Q: A tryptophan sits on a helix of the target, a tail assembly chaperone, in a site mixing greasy and charged side chains. How does an antibody Fv fare there?

Target: MTAKFKLVPGGTFKHNVEIPMAGTDELQKLEFVFKRLNTDELKDVQKNFQTRVEELDEQYKTTALSATERDEILRPYMVEYVLAVAEGWELKDEFGAENLAVLLVNYPRAFEAISIQYQRELWSIRQKP

Starting Fv: VH: EVQLQQSGPELVQPGASVKISCKTSGYFFFMLGFHWVKQSHGKSLEWIGGIFAILGNESYKQSFKDKATLTVDKSSSTAYMELNSLTSEDSAVYYCATDPFPYWGQGTLVTVSA VL: DILLTQSPAILSVSPGERVSFSCRASQSISDSLHWFQQRINGSPRLLIEYASTLESGIPSRFSGSGSGTDFTLTINSVESEDIADYYCQQYSLDLSTFGSGTKLEIK

A: Every structure and binding effect here is computed, judged from a model's view of the interface rather than measured. Numbering runs sequentially along each chain, and residues without a heavy-chain or light-chain label are the target's.

Q: Heavy-chain L55, in CDR-H2, rests against F49, M78, F111 and E112, and its backbone hydrogen-bonds to R70. What does L55Y do?

A: Predicted binding is far weaker, and the starting design remains the running best. The model cannot place this candidate reliably, so its contacts are unknown. Tyrosine may be too bulky and polar for this greasy patch.

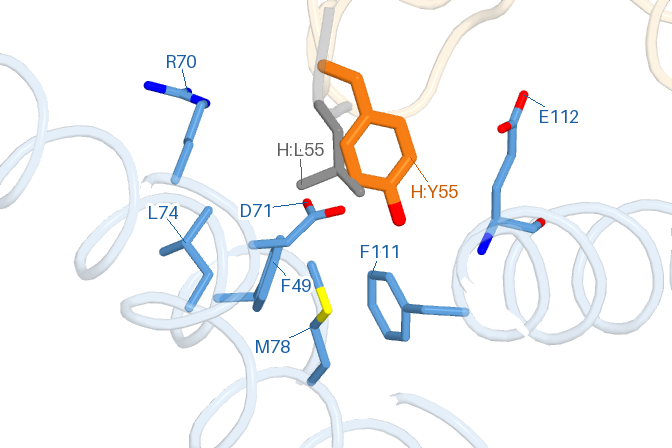
Heavy-chain L55Y near F49, M78 and F111, with the old side chain gray, the new one orange and target residues blue. The close-ups each come from a single predicted structure, whose polar contacts are dashed; the text counts only contacts that most of the models share.

Q: Light-chain S32, in CDR-L1, hydrogen-bonds to E18 and touches L27. And S32R?

A: It strengthens predicted binding and becomes the running best. Arginine lies against both residues and forms a salt bridge with E18, so its longer reach probably helps. The pose also shifts, bringing heavy-chain M31 against Y81 and F111.

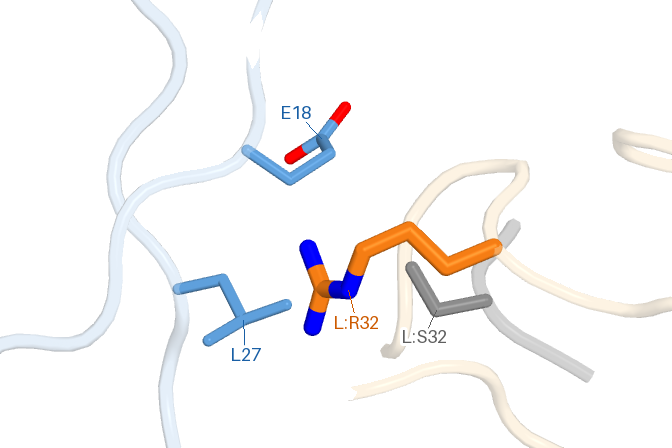
Light-chain S32R with E18 and L27.

Q: Heavy-chain F52 contacts F111, E112 and I116, while light-chain D94 touches P20 and pairs with R109. What about heavy-chain F52Y with light-chain D94E?

A: The pair gives far weaker predicted binding and is dropped. Glutamate keeps the salt bridge, but tyrosine retains only I116. Its hydroxyl may fit poorly, though this candidate cannot separate the substitutions.

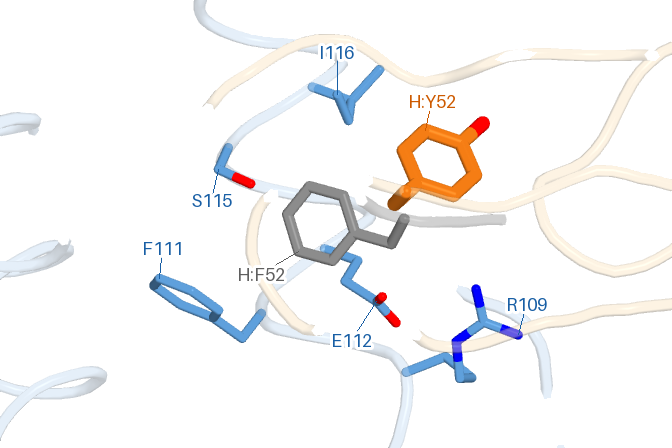
Heavy-chain F52Y with F111, E112 and I116.

Q: Heavy-chain F30 leans on Q50. Light-chain L93 meets P20, E112 and A113, with a backbone hydrogen bond to R109. Suppose they become F30W and L93Y?

A: Predicted binding falls sharply, so neither stays. Both new rings keep the old partners, but the pose shifts and heavy-chain M31 leaves Y81 and F111. Extra bulk at either position may displace the antibody.

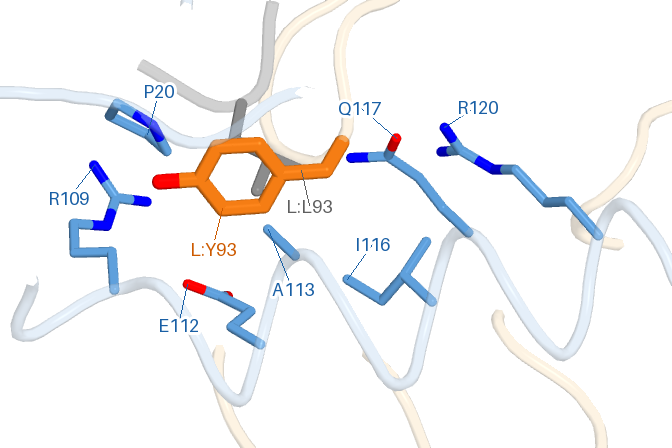
Light-chain L93Y with P20, R109, E112 and A113.

Q: Heavy-chain F101, in CDR-H3, only grazes R120. How does F101Y fare?

A: This candidate is predicted to bind more strongly and takes over as the running best. Tyrosine settles against the tryptophan, W123, and light-chain Y50 gains a hydrogen bond to R120. The new aromatic contact is a plausible cause.

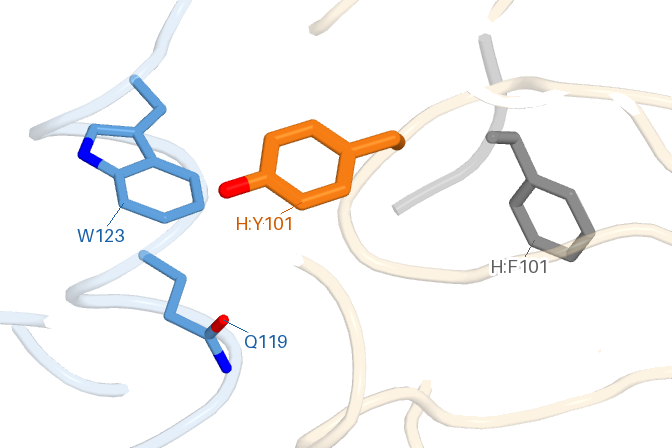
Heavy-chain F101Y with Q119 and W123, the old binder laid onto the new pose.

Q: In CDR-H1, heavy-chain F28 touches K43 and W123, while heavy-chain L32 has no lasting partner. What follows from F28N/L32Q?

A: Stronger predicted binding, and both join the running best. The new residues make only faint contact, asparagine with Q46 and Q50, glutamine with I116. The benefit may be indirect: heavy-chain P102 reaches W123, light-chain H34 hydrogen-bonds to R120, and light-chain E49 to S124. Neither substitution can take sole credit.

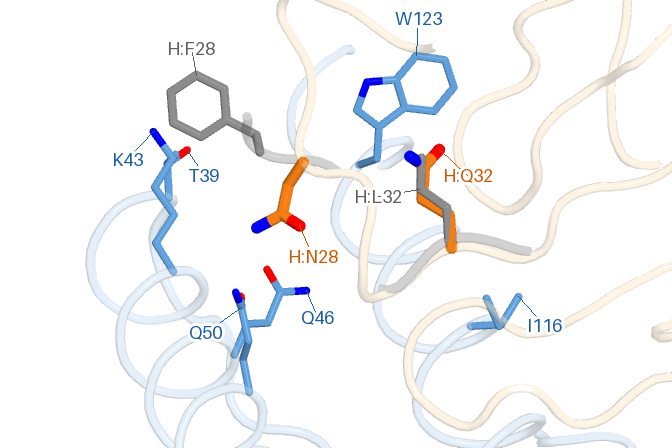
Heavy-chain F28N/L32Q with Q46, Q50, I116 and W123.

Q: Light-chain S30 just brushes K29. What does S30E bring?

A: Predicted binding is about the same, so serine stays. Glutamate forms a salt bridge with K29 but also sits near the negative E18, and attraction and repulsion may cancel.

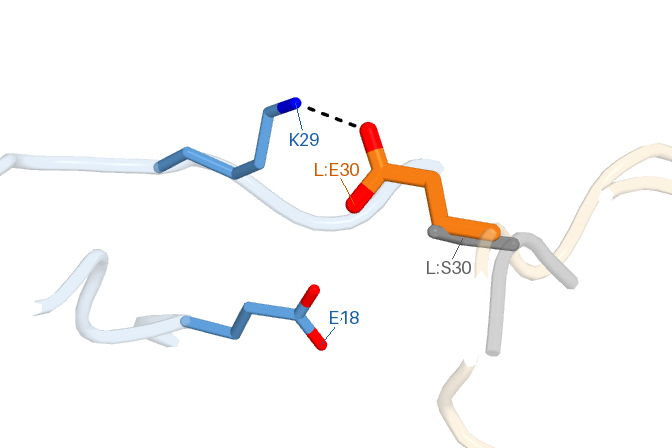
Light-chain S30E with E18 and K29.

Q: Heavy-chain M31 nestles against Q46, Y81 and F111, its backbone hydrogen-bonded to Q119. And M31L?

A: Predicted binding weakens, and methionine stays. Leucine keeps Q46 and the backbone bond but here loses both aromatics, while heavy-chain P102 leaves W123. Flexible, unbranched methionine may fit without disturbing its surroundings.

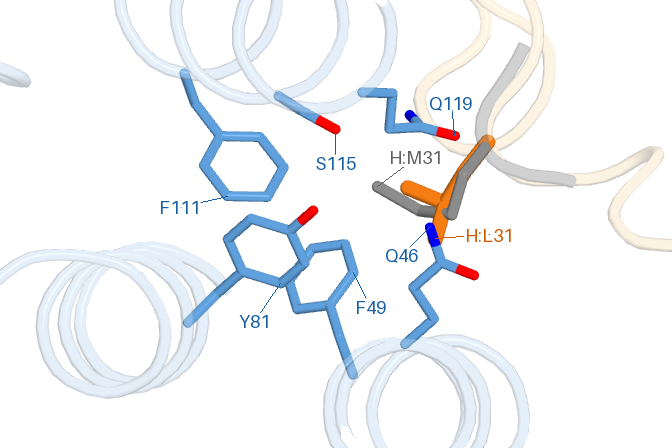
Heavy-chain M31L with Q46, Y81, F111 and Q119.

Q: Heavy-chain Q32 lightly touches I116. What happens with Q32K?

A: The candidate is set aside for weaker predicted binding. Lysine hydrogen-bonds to Q119, but heavy-chain P100 and light-chain H34 lose their bonds to R120, and heavy-chain P102 loses W123. Added positive charge may unsettle the region around R120.

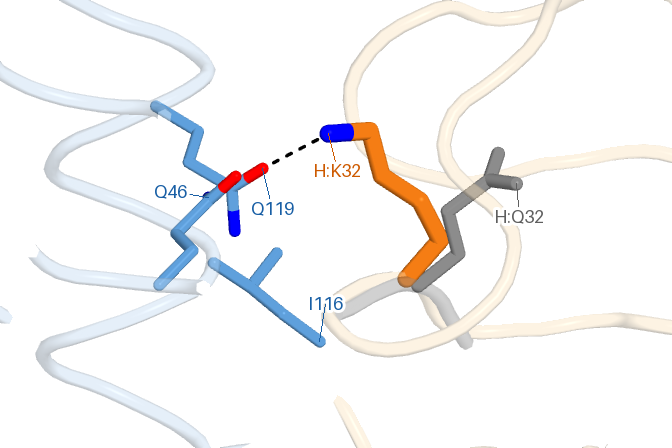
Heavy-chain Q32K with Q46, I116 and Q119.

Q: Heavy-chain I54 lies against F49, Q50 and V53. How about I54V?

A: Predicted binding hardly moves, and the running best stands. Valine gives up Q50 but keeps F49 and V53, suggesting that the hydrophobic contacts matter more.

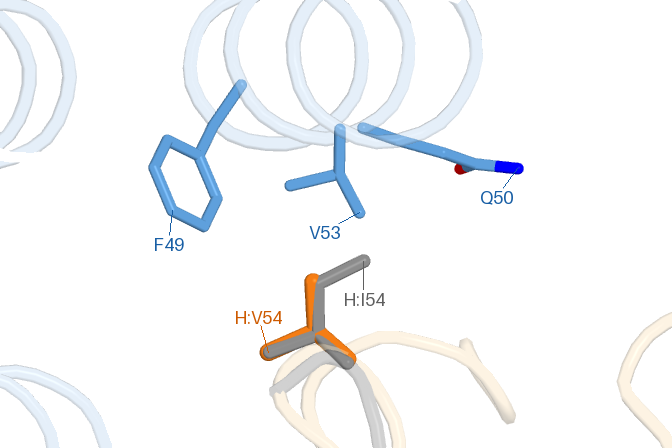
Heavy-chain I54V with F49, Q50 and V53.

Q: Heavy-chain F52 covers F111, E112 and I116, and heavy-chain L55 now meets F49 and M78, its backbone bonded to R70. What of F52L/L55N?

A: Far weaker predicted binding rules the pair out. Leucine misses F111, and asparagine trades all its predecessor's contacts for a hydrogen bond to E112. Lost hydrophobic coverage is the likely cost, though each substitution's share is unknown.

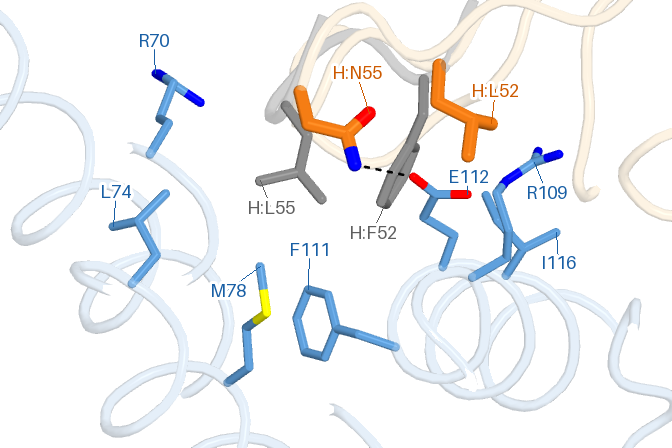
Heavy-chain F52L/L55N with R70, M78, F111, E112 and I116.

Q: Heavy-chain M31 touches Q46, Y81 and F111, and heavy-chain I54 touches F49, Q50 and V53. What does M31L/I54G do?

A: Predicted binding is much weaker, and both are discarded. Leucine reaches the aromatics this time, but glycine scarcely meets V53, and light-chain H34 and E49 lose their bonds to R120. Since M31L alone costs less, removing the neighboring CDR-H2 side chain probably adds to the damage.

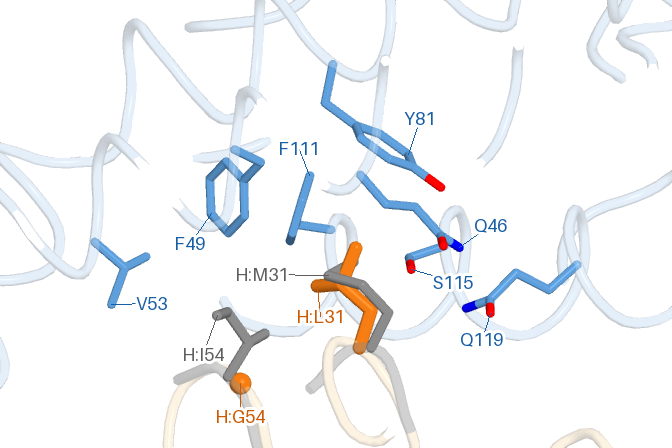
Heavy-chain M31L/I54G with F49, V53, Y81 and F111.

Q: Light-chain D94, in CDR-L3, forms a salt bridge with R109. And D94E alone?

A: Aspartate stays, because predicted binding is weaker. Glutamate only skims P20 and R109, and heavy-chain P102 and light-chain E55 lose W123. The salt bridge is gone, though it survives in the earlier pairing, so the longer side chain may simply make this region fit less well.

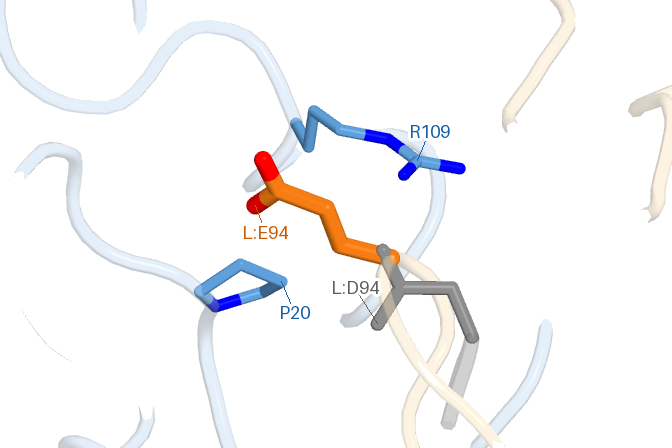
Light-chain D94E with P20 and R109.

Q: Light-chain R32 lies along E18 and pairs with its charge. What about R32Y?

A: There is little change in predicted binding, and arginine is retained. Tyrosine also rests on E18 and hydrogen-bonds to the backbone of N16. Apparently a large side chain with a polar tip serves here, charged or not.

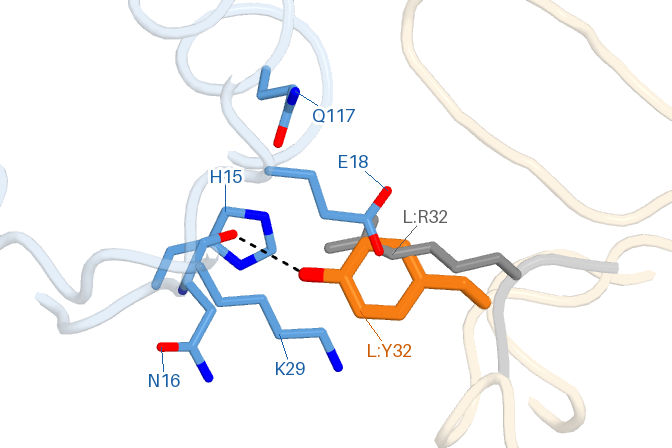
Light-chain R32Y with N16 and E18.

Q: Heavy-chain D99 forms a salt bridge with R120. Heavy-chain P100 contacts I116, Q119 and R120, also bonding to the arginine through its backbone. How does D99F/P100M do?

A: Predicted binding comes out weaker, leaving the running best unchanged. Phenylalanine meets E112 and I116, and methionine meets I116, Q117 and R120. Both polar links to R120 vanish, however, and heavy-chain Y101 and P102 leave W123, which probably outweighs the new packing.

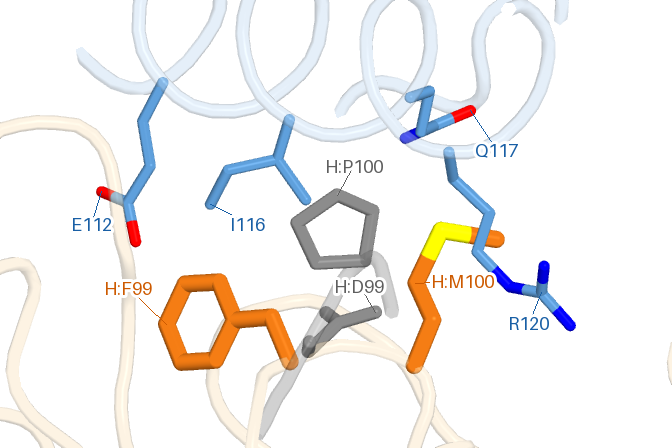
Heavy-chain D99F/P100M with E112, I116, Q117 and R120, the old binder laid onto the new pose.

Q: Which design is best overall?

A: The one carrying light-chain S32R and heavy-chain F28N/L32Q/F101Y. Its predicted binding is far stronger than the starting design's, and its interface is modelled with confidence.

Final Fv: VH: EVQLQQSGPELVQPGASVKISCKTSGYNFFMQGFHWVKQSHGKSLEWIGGIFAILGNESYKQSFKDKATLTVDKSSSTAYMELNSLTSEDSAVYYCATDPYPYWGQGTLVTVSA VL: DILLTQSPAILSVSPGERVSFSCRASQSISDRLHWFQQRINGSPRLLIEYASTLESGIPSRFSGSGSGTDFTLTINSVESEDIADYYCQQYSLDLSTFGSGTKLEIK

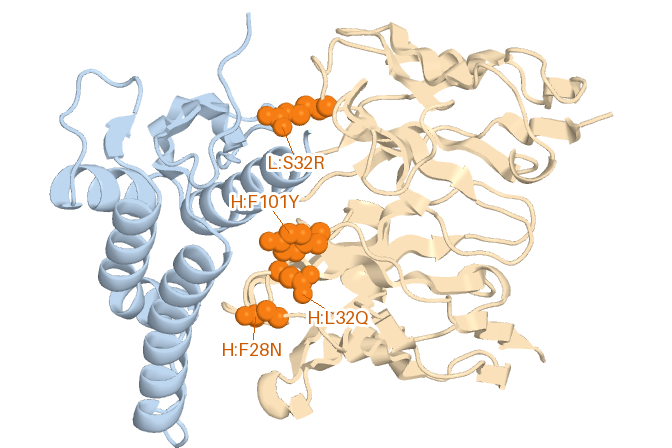
The final complex, target pale blue and binder pale orange, with side chains that differ from the start as orange spheres.

Q: What does this target want from a binder?

A: The predictions favor close-fitting hydrophobic side chains over F49, V53, M78, Y81 and F111: heavy-chain M31, F52 and L55, with isoleucine or valine at heavy-chain 54. They favor heavy-chain Y101 and P102 against W123, and polar partners for R120, including heavy-chain D99, the heavy-chain P100 backbone and light-chain E49. E18 suits arginine or tyrosine at light-chain 32, and R109 suits the short aspartate at light-chain 94. Heavy-chain N28 and Q32 are favored as a pair.

They disfavor tyrosine at heavy-chain 55, leucine at heavy-chain 31 and lysine at heavy-chain 32. Judging from paired substitutions, they also caution against shrinking the CDR-H2 hydrophobes drastically, enlarging heavy-chain F30 and light-chain L93 together, or trading the polar bonds around R120 for greasy contact.